Mutating a nanobody against ketohydroxyglutarate aldolase

The target is ketohydroxyglutarate aldolase from Cyanophyceae, possibly a single domain of it: MSKINVSVSLDDEHIDQILEVAHNLESAGMKVENMMSGIGVLTGSCDSEKIEVLARVEGVSAVEPERRVQIAPPESEIQ

The starting nanobody, numbered sequentially along its chain, is: QVQLQESGGGLVQPGGSLRLSCAASGSVSRIAVMGWYRQAPGKQRELVAAIDRKGTTNYADSVKGRFTISRDNAKNTVYLQMNSLKPEDTAVYYCTADLRGDPETYWGQGTQVTVSS

Computed backbone of the complex, before any changes:
Amino acid sequence: MSKINVSVSLDDEHIDQILEVAHNLESAGMKVENMMSGIGVLTGSCDSEKIEVLARVEGVSAVEPERRVQIAPPESEIQ
Amino acid sequence: QVQLQESGGGLVQPGGSLRLSCAASGSVSRIAVMGWYRQAPGKQRELVAAIDRKGTTNYADSVKGRFTISRDNAKNTVYLQMNSLKPEDTAVYYCTADLRGDPETYWGQGTQVTVSS
């Protein structure tokens, strides 16, 4: 079981209730660390097996694992 | 764009109460979230409380149970009721607004709150 960074996008109809969606995401296992409220994007972390649970939260249009871009050899972490 | 005007700051003794107000004007129909941040001298700005257009609230752990954010949609105004104030609540308090479709946060000029005997 591993923690991964995730980015969650809301559908447009839920931007006005982004704080409610954020609370629901936290109850589903996401640690919400940042919000870009005007564009409906939340970022944070979760256990990797929670991605499908997060995707089913009302108002969520996408859940994407975040990939780190590093100045490093080509063998670096891949998206 | 929106303009934000805070009011209600001042000097208060520990244990006292203040109520901050923030009136929004301009493109107020686009506002999705309003909130309050604070910055004490020498410290980073921190979120205090936020409220979305549907009325759901979020609070910093350090103020839960003591502060209450509310909004009056007809006046496009948010309030921060601050009870049981402590010296560590001393800071400049800034009103904020996030607008649908805009990644920027809009900020007021700030209002000073000082909690001291």

Every structure and every statement about binding here comes from computational prediction, not measurement.

The first design makes K54W in CDR2, where the lysine lies against target D16 and Q17 and shares a backbone hydrogen bond with D16. Carrying K54W, the binder is predicted to interact far more weakly than the starting design, which remains the incumbent, the best design so far. No reliable pose emerges. A bulky, uncharged indole may be a poor fit beside this polar, acidic loop.

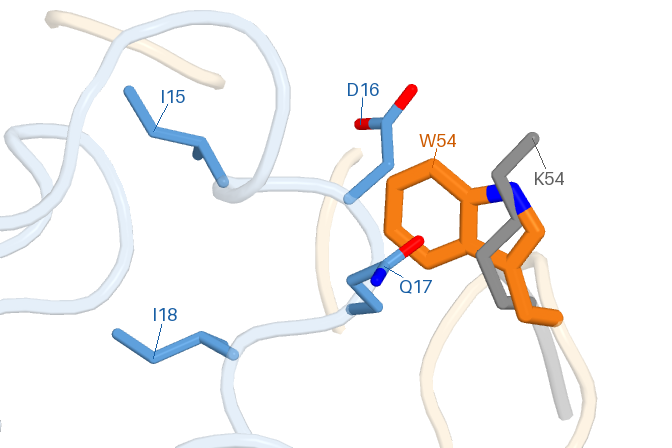
K54W laid onto the incumbent's pose near target I15, D16, Q17 and I18, with the old side chain gray, the new one orange and target residues blue. Throughout, dashed lines are the polar contacts of just the one model drawn; the text counts only contacts that most of the models share.

The next design replaces the same lysine with arginine, K54R. Predicted affinity stands below the incumbent's, and the lysine stays. R54 forms a salt bridge with target E20, while binder Y37 reaches target N34 and M35 and binder A50 meets target L19. However, position 54 lets go of target D16 and Q17, as does binder D52, which also loses its hydrogen bond to the L19 backbone. The new contacts apparently fail to make up for the old.

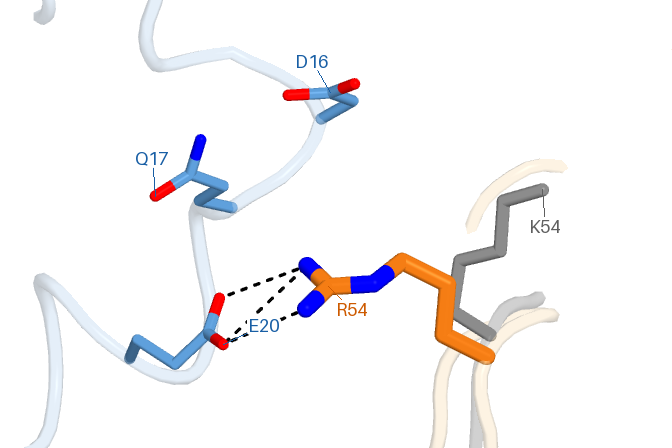
K54R with target D16, Q17 and E20, the old binder laid onto the new pose.

R100I and G101M come together in CDR3. R100 rests on target I15 and forms a salt bridge with D16, and G101 pairs backbone to backbone with target G38. The consequence is much worse predicted binding, and both are dropped. The complex cannot be placed with confidence. Isoleucine cannot pair with a carboxylate and methionine adds bulk where there was none, but their effects are not separated.

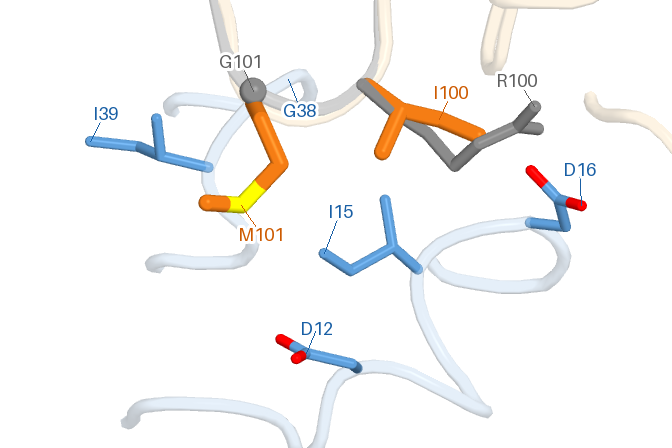
R100I and G101M laid onto the incumbent's pose near target D12, I15, D16, G38 and I39.

D52S is paired with R100Y. Binder D52 contacts target D16, Q17 and L19 and hydrogen bonds to the backbone of I18 and L19, while R100 holds I15 and D16. With these in place, predicted binding falls sharply, and neither is kept. There is no dependable pose to inspect. Serine may be too short for the aspartate's hydrogen bonds, and tyrosine removes the positive charge facing D16, so either could be responsible.

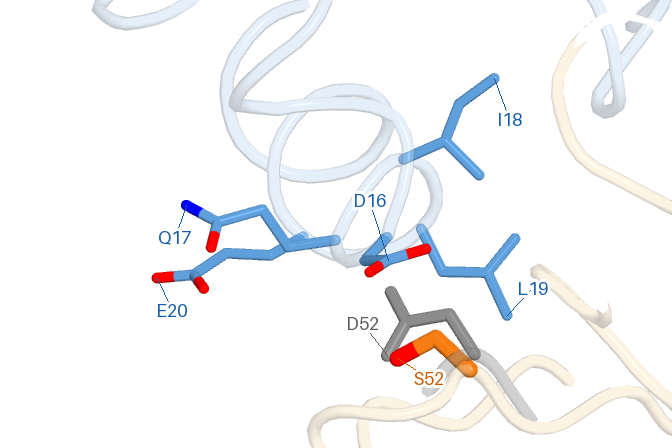
D52S laid onto the incumbent's pose near target D16, Q17, I18, L19 and E20.

K54R is now combined with N58W. In CDR2, K54 sits at target D16 and Q17, and N58 lies against H23 in the target helix. Swapping in the pair leaves a stronger predicted binder, which becomes the incumbent. R54 again bridges to E20, and D52 gives up the same contacts as before. W58 hydrogen bonds to target E26 and covers E26, V32 and M35. Binder L47 and A50 gain contacts with target M35 and L19 respectively, and binder D98 bonds to the target S37 backbone. Since K54R alone fares worse, the tryptophan makes the difference here, probably by burying nonpolar surface between helix and strand that asparagine cannot reach.

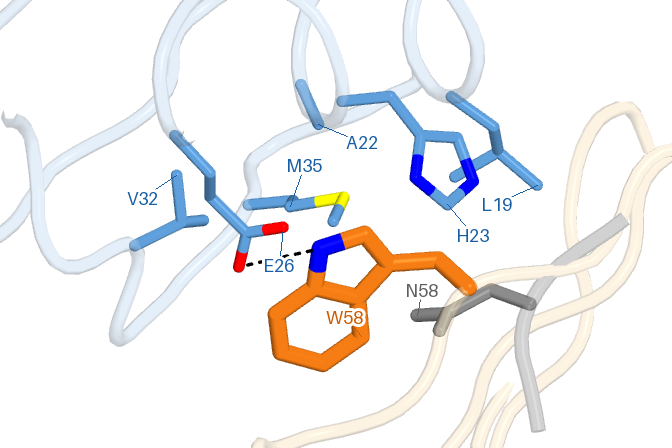
N58W with target L19, A22, H23, E26, V32 and M35.

I51F in CDR2 and L99M in CDR3 alter residues that only graze target L19 and G38, respectively. If they are made, binding is likely to be poorer, so the incumbent stands. Both replacements stay just as marginal, and binder W58 adds a contact with target H23. These contacts do not explain the loss.

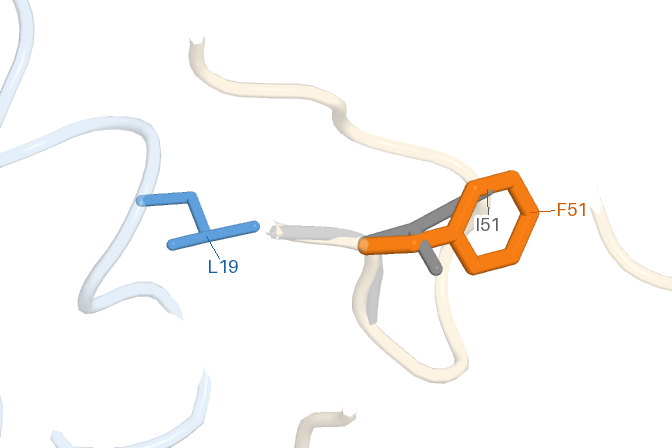
I51F with target L19.

D102W and P103G change the far end of CDR3, where D102 brushes target G38 and I39 and P103 sits against I39. Carrying both, the binder forms a predicted interaction that roughly matches the incumbent's, and they are not adopted. W102 hardly engages the target, and G103 keeps only a faint contact with I39. A large ring seems to add little where it has little surface to cover.

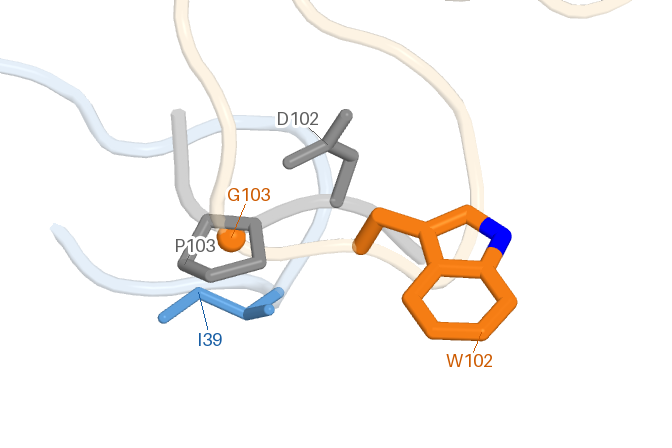
D102W and P103G with target I39.

The next mutations are T57E and D102N. Binder T57 hydrogen bonds through its backbone to target H23, and D102 skims G38 and I39. Expected affinity stands about level with the incumbent's, which is retained. E57 makes the same bond and N102 remains peripheral. A main-chain bond can survive a change of side chain, which probably accounts for the tolerance at 57.

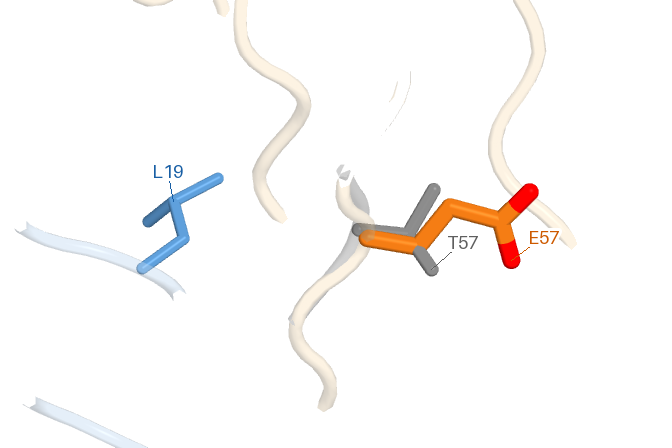
T57E with target L19.

V33H in CDR1 is combined with R54Q. Binder V33 leans on target S37, and R54 supplies the salt bridge to E20. The result is a large drop in predicted binding, and both are discarded. H33 touches more of the target, spanning D16, I18 and S37, but Q54 finds no stable partner. The lost charge pair, crowding by the histidine, or both may be at fault.

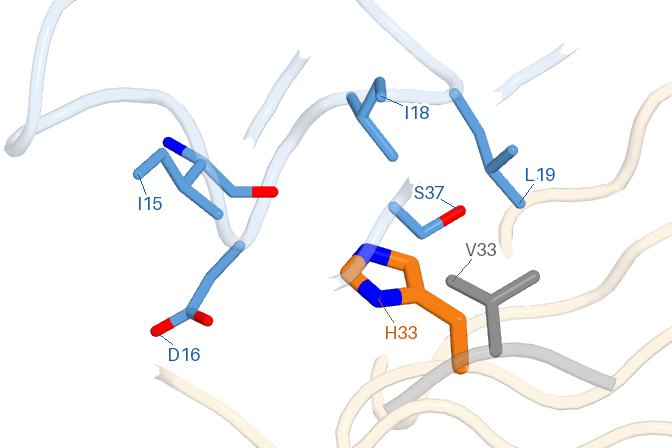
V33H with target I15, D16, I18, L19 and S37.

G101R puts a long, charged side chain on the glycine that bonds to the backbone of target G38. With it in place, modelled binding stays about level, and the incumbent is unchanged. R101 preserves the backbone bond and adds nothing else. The position evidently has room for a side chain, which suggests that R100I mattered more in the earlier R100I and G101M design.

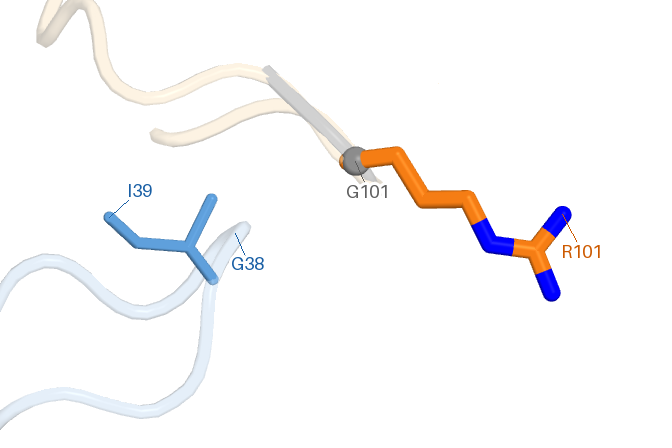
G101R with target G38 and I39.

R54S and G101M revisit the salt bridge to target E20 and the backbone bond to target G38. Swapping them in leaves a weaker predicted binder, and neither goes forward. M101 retains its bond, whereas S54 has no lasting contact. Given that 101 accepts arginine, the missing charge pair at 54 is the likelier cause, though R54S is not tested alone.

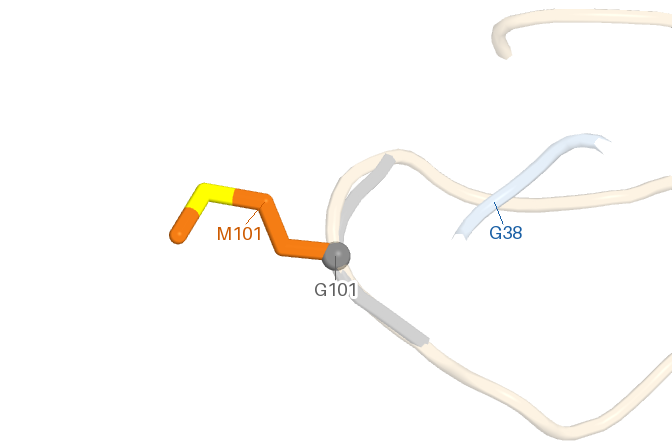
G101M with target G38, the old binder laid onto the new pose.

L99M is next paired with R100K. In the incumbent's pose, L99 lightly touches target G38, and R100 only skirts D16 and G38. If these mutations are made, binding is likely to be comparable, and the incumbent stays. M99 remains at the margin, while K100 forms a salt bridge with D16. Lysine appears to be an adequate source of positive charge here, although an exposed ion pair may be worth little in competition with water.

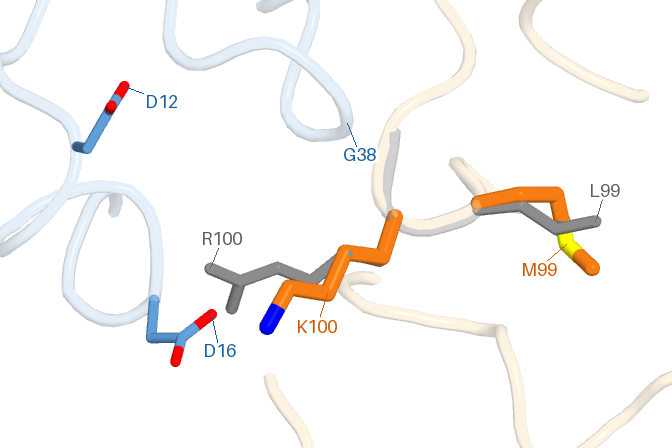
R100K and L99M with target D12, D16 and G38.

I51N and D102L reverse the polarity of two residues with only glancing contacts, I51 to target L19 and D102 to target G38 and I39. Carrying them, the binder is predicted to interact about as strongly as the incumbent, and they are set aside. The contacts remain faint. With L99M also tolerated beside R100K, the earlier loss with I51F and L99M may reflect the bulk of phenylalanine within the binder.

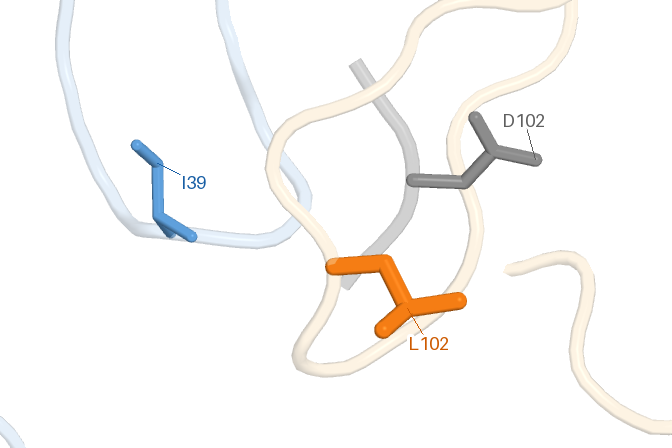
D102L with target I39.

V33I adds one methylene group to the CDR1 valine that rests on target S37. Computed affinity stands below the incumbent's, so valine remains. I33 reaches target L19 as well as S37, and binder W58 picks up target H23. The added contacts do not account for the decline. Both larger residues tried at 33 appear in weaker designs, which suggests a tight space.

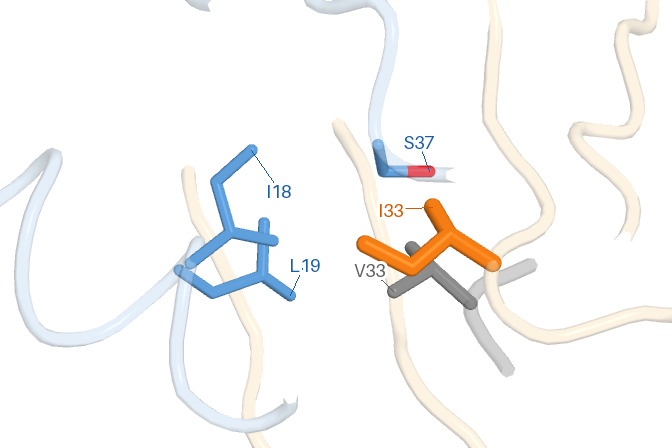
V33I with target I18, L19 and S37.

D52I and T57F make CDR2 more hydrophobic. D52 now lies on target L19, close to the like charge of E20, and T57 has its backbone bond to H23. Predicted binding worsens greatly as a result, and both are rejected. No trustworthy pose is found. Any relief of charge repulsion is apparently outweighed, perhaps because the aspartate helps shape the loop or because the phenyl ring does not fit.

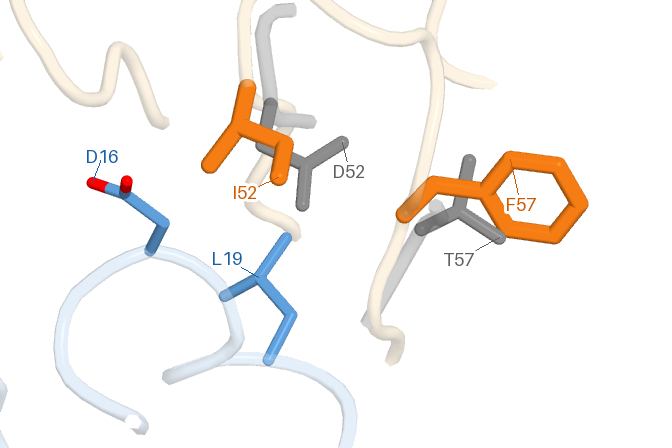
D52I and T57F laid onto the incumbent's pose near target D16 and L19.

A32H in CDR1 comes with D98S in CDR3. Binder A32 has no consistent target contact, while D98 sits against target S37 and hydrogen bonds to it, including to its backbone. With both in place, predicted binding rises, and this design becomes the incumbent. H32 bonds to the backbone of target I15 and lies against D16 and S37. S98 touches S37 without the hydrogen bonds, and binder R100 regains I15. Histidine plausibly bridges a gap that alanine leaves open, and serine removes a negative charge facing an acidic target, but the gain belongs to the pair.

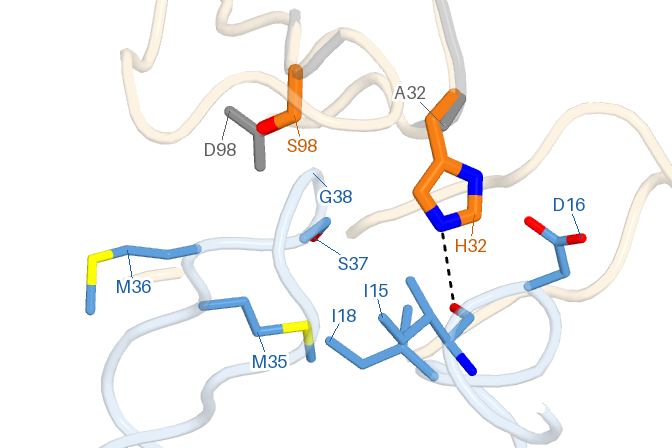
D98S and A32H with target I15, D16, I18, M35, M36, S37 and G38.

W58F is tried with the reversion S98D. In this incumbent, W58 covers target A22, H23, E26, V32 and M35 and hydrogen bonds to E26, and S98 touches S37. Swapping in the two leaves a binder predicted to be about equally good, so W58 and S98 stay. F58 covers the same residues without the hydrogen bond, and D98 restores its bonds to S37. Binder L47 adds a backbone bond with target E33, and binder K64 a salt bridge with E26. Aromatic coverage seems to be the main need at 58, and H32 looks more important than S98, although compensating effects could hide a difference.

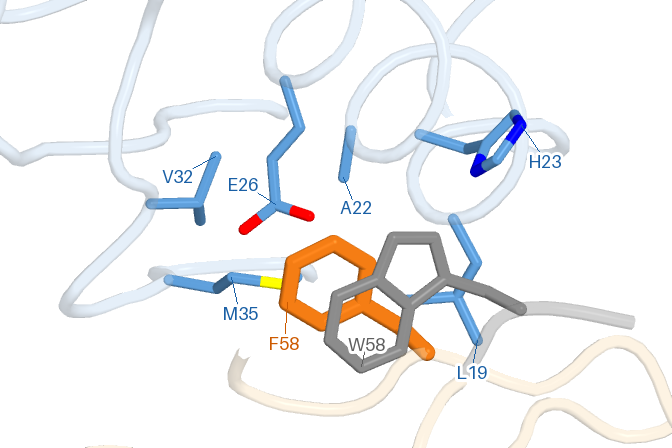
W58F with target L19, A22, H23, E26, V32 and M35.

R30P changes a CDR1 arginine that makes no persistent contact with the target. If it is made, binding is likely to be better, and the design takes over as the incumbent. P30 also stays clear of the target, but binder H32 gains a hydrogen bond to the backbone of target S37, and binder R100 gains one to the backbone of target D12. The effect appears indirect: proline restricts the main chain and may hold CDR1 in a shape that presents H32 well.

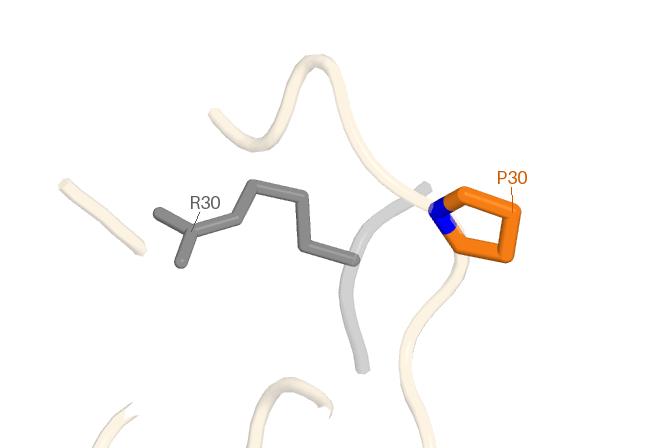
R30P, with no target residue close enough to be drawn.

A50S and W58N alter two CDR2 residues. A50 rests on target L19, and W58 covers target E26, V32 and M35 and hydrogen bonds to E26. Carrying these mutations, the binder is predicted to interact far more weakly than the incumbent, and they are dropped. The pose becomes too uncertain to interpret. Losing the aromatic ring is a likely cause, in line with the earlier effect of N58W, though a hydroxyl beside L19 may also be costly.

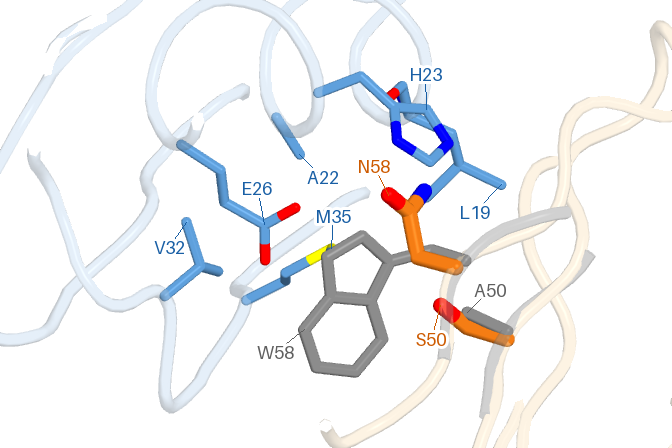
W58N and A50S laid onto the incumbent's pose near target L19, A22, H23, E26, V32 and M35.

The best design overall carries R30P, A32H, K54R, N58W and D98S. It has a confidently modelled interface and is predicted to bind far better than the starting nanobody.

Its sequence is: QVQLQESGGGLVQPGGSLRLSCAASGSVSPIHVMGWYRQAPGKQRELVAAIDRRGTTWYADSVKGRFTISRDNAKNTVYLQMNSLKPEDTAVYYCTASLRGDPETYWGQGTQVTVSS

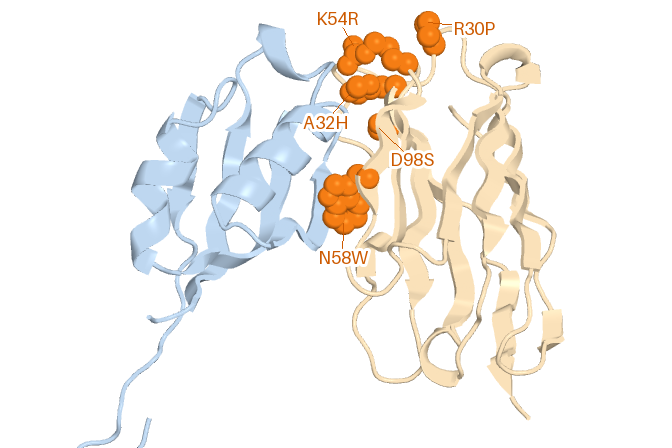
The whole final complex, with the target pale blue, the binder pale orange and side chains that differ from the start as orange spheres.

Against this target, the predictions favor an aromatic residue at binder position 58, tryptophan or apparently phenylalanine, over target E26, V32 and M35. With that ring present, they favor arginine at 54 facing target E20. Arginine or lysine suits position 100 near target D16. In CDR1, they favor histidine at 32, bonding to the backbone of target I15 and S37, with proline at 30 and a compact valine at 33. Binder A50, D52 and T56 gather around target L19, and framework Y37 and L47 meet the target strand at N34 and M35.

Binder positions 57 and 101 contribute through their backbones and accept some side-chain changes, 98 takes serine or aspartate, and 99, 102 and 103 offer no predicted gain in the variants tried. The predictions argue against removing the positive charge at 54 or 100, enlarging 33, or putting a small polar residue at 58. Replacing D52 or putting phenylalanine at 51 also looks risky, although much of this evidence comes from paired mutations. Extra contacts alone do not reliably improve predicted binding, and a residue that never touches the target can still help.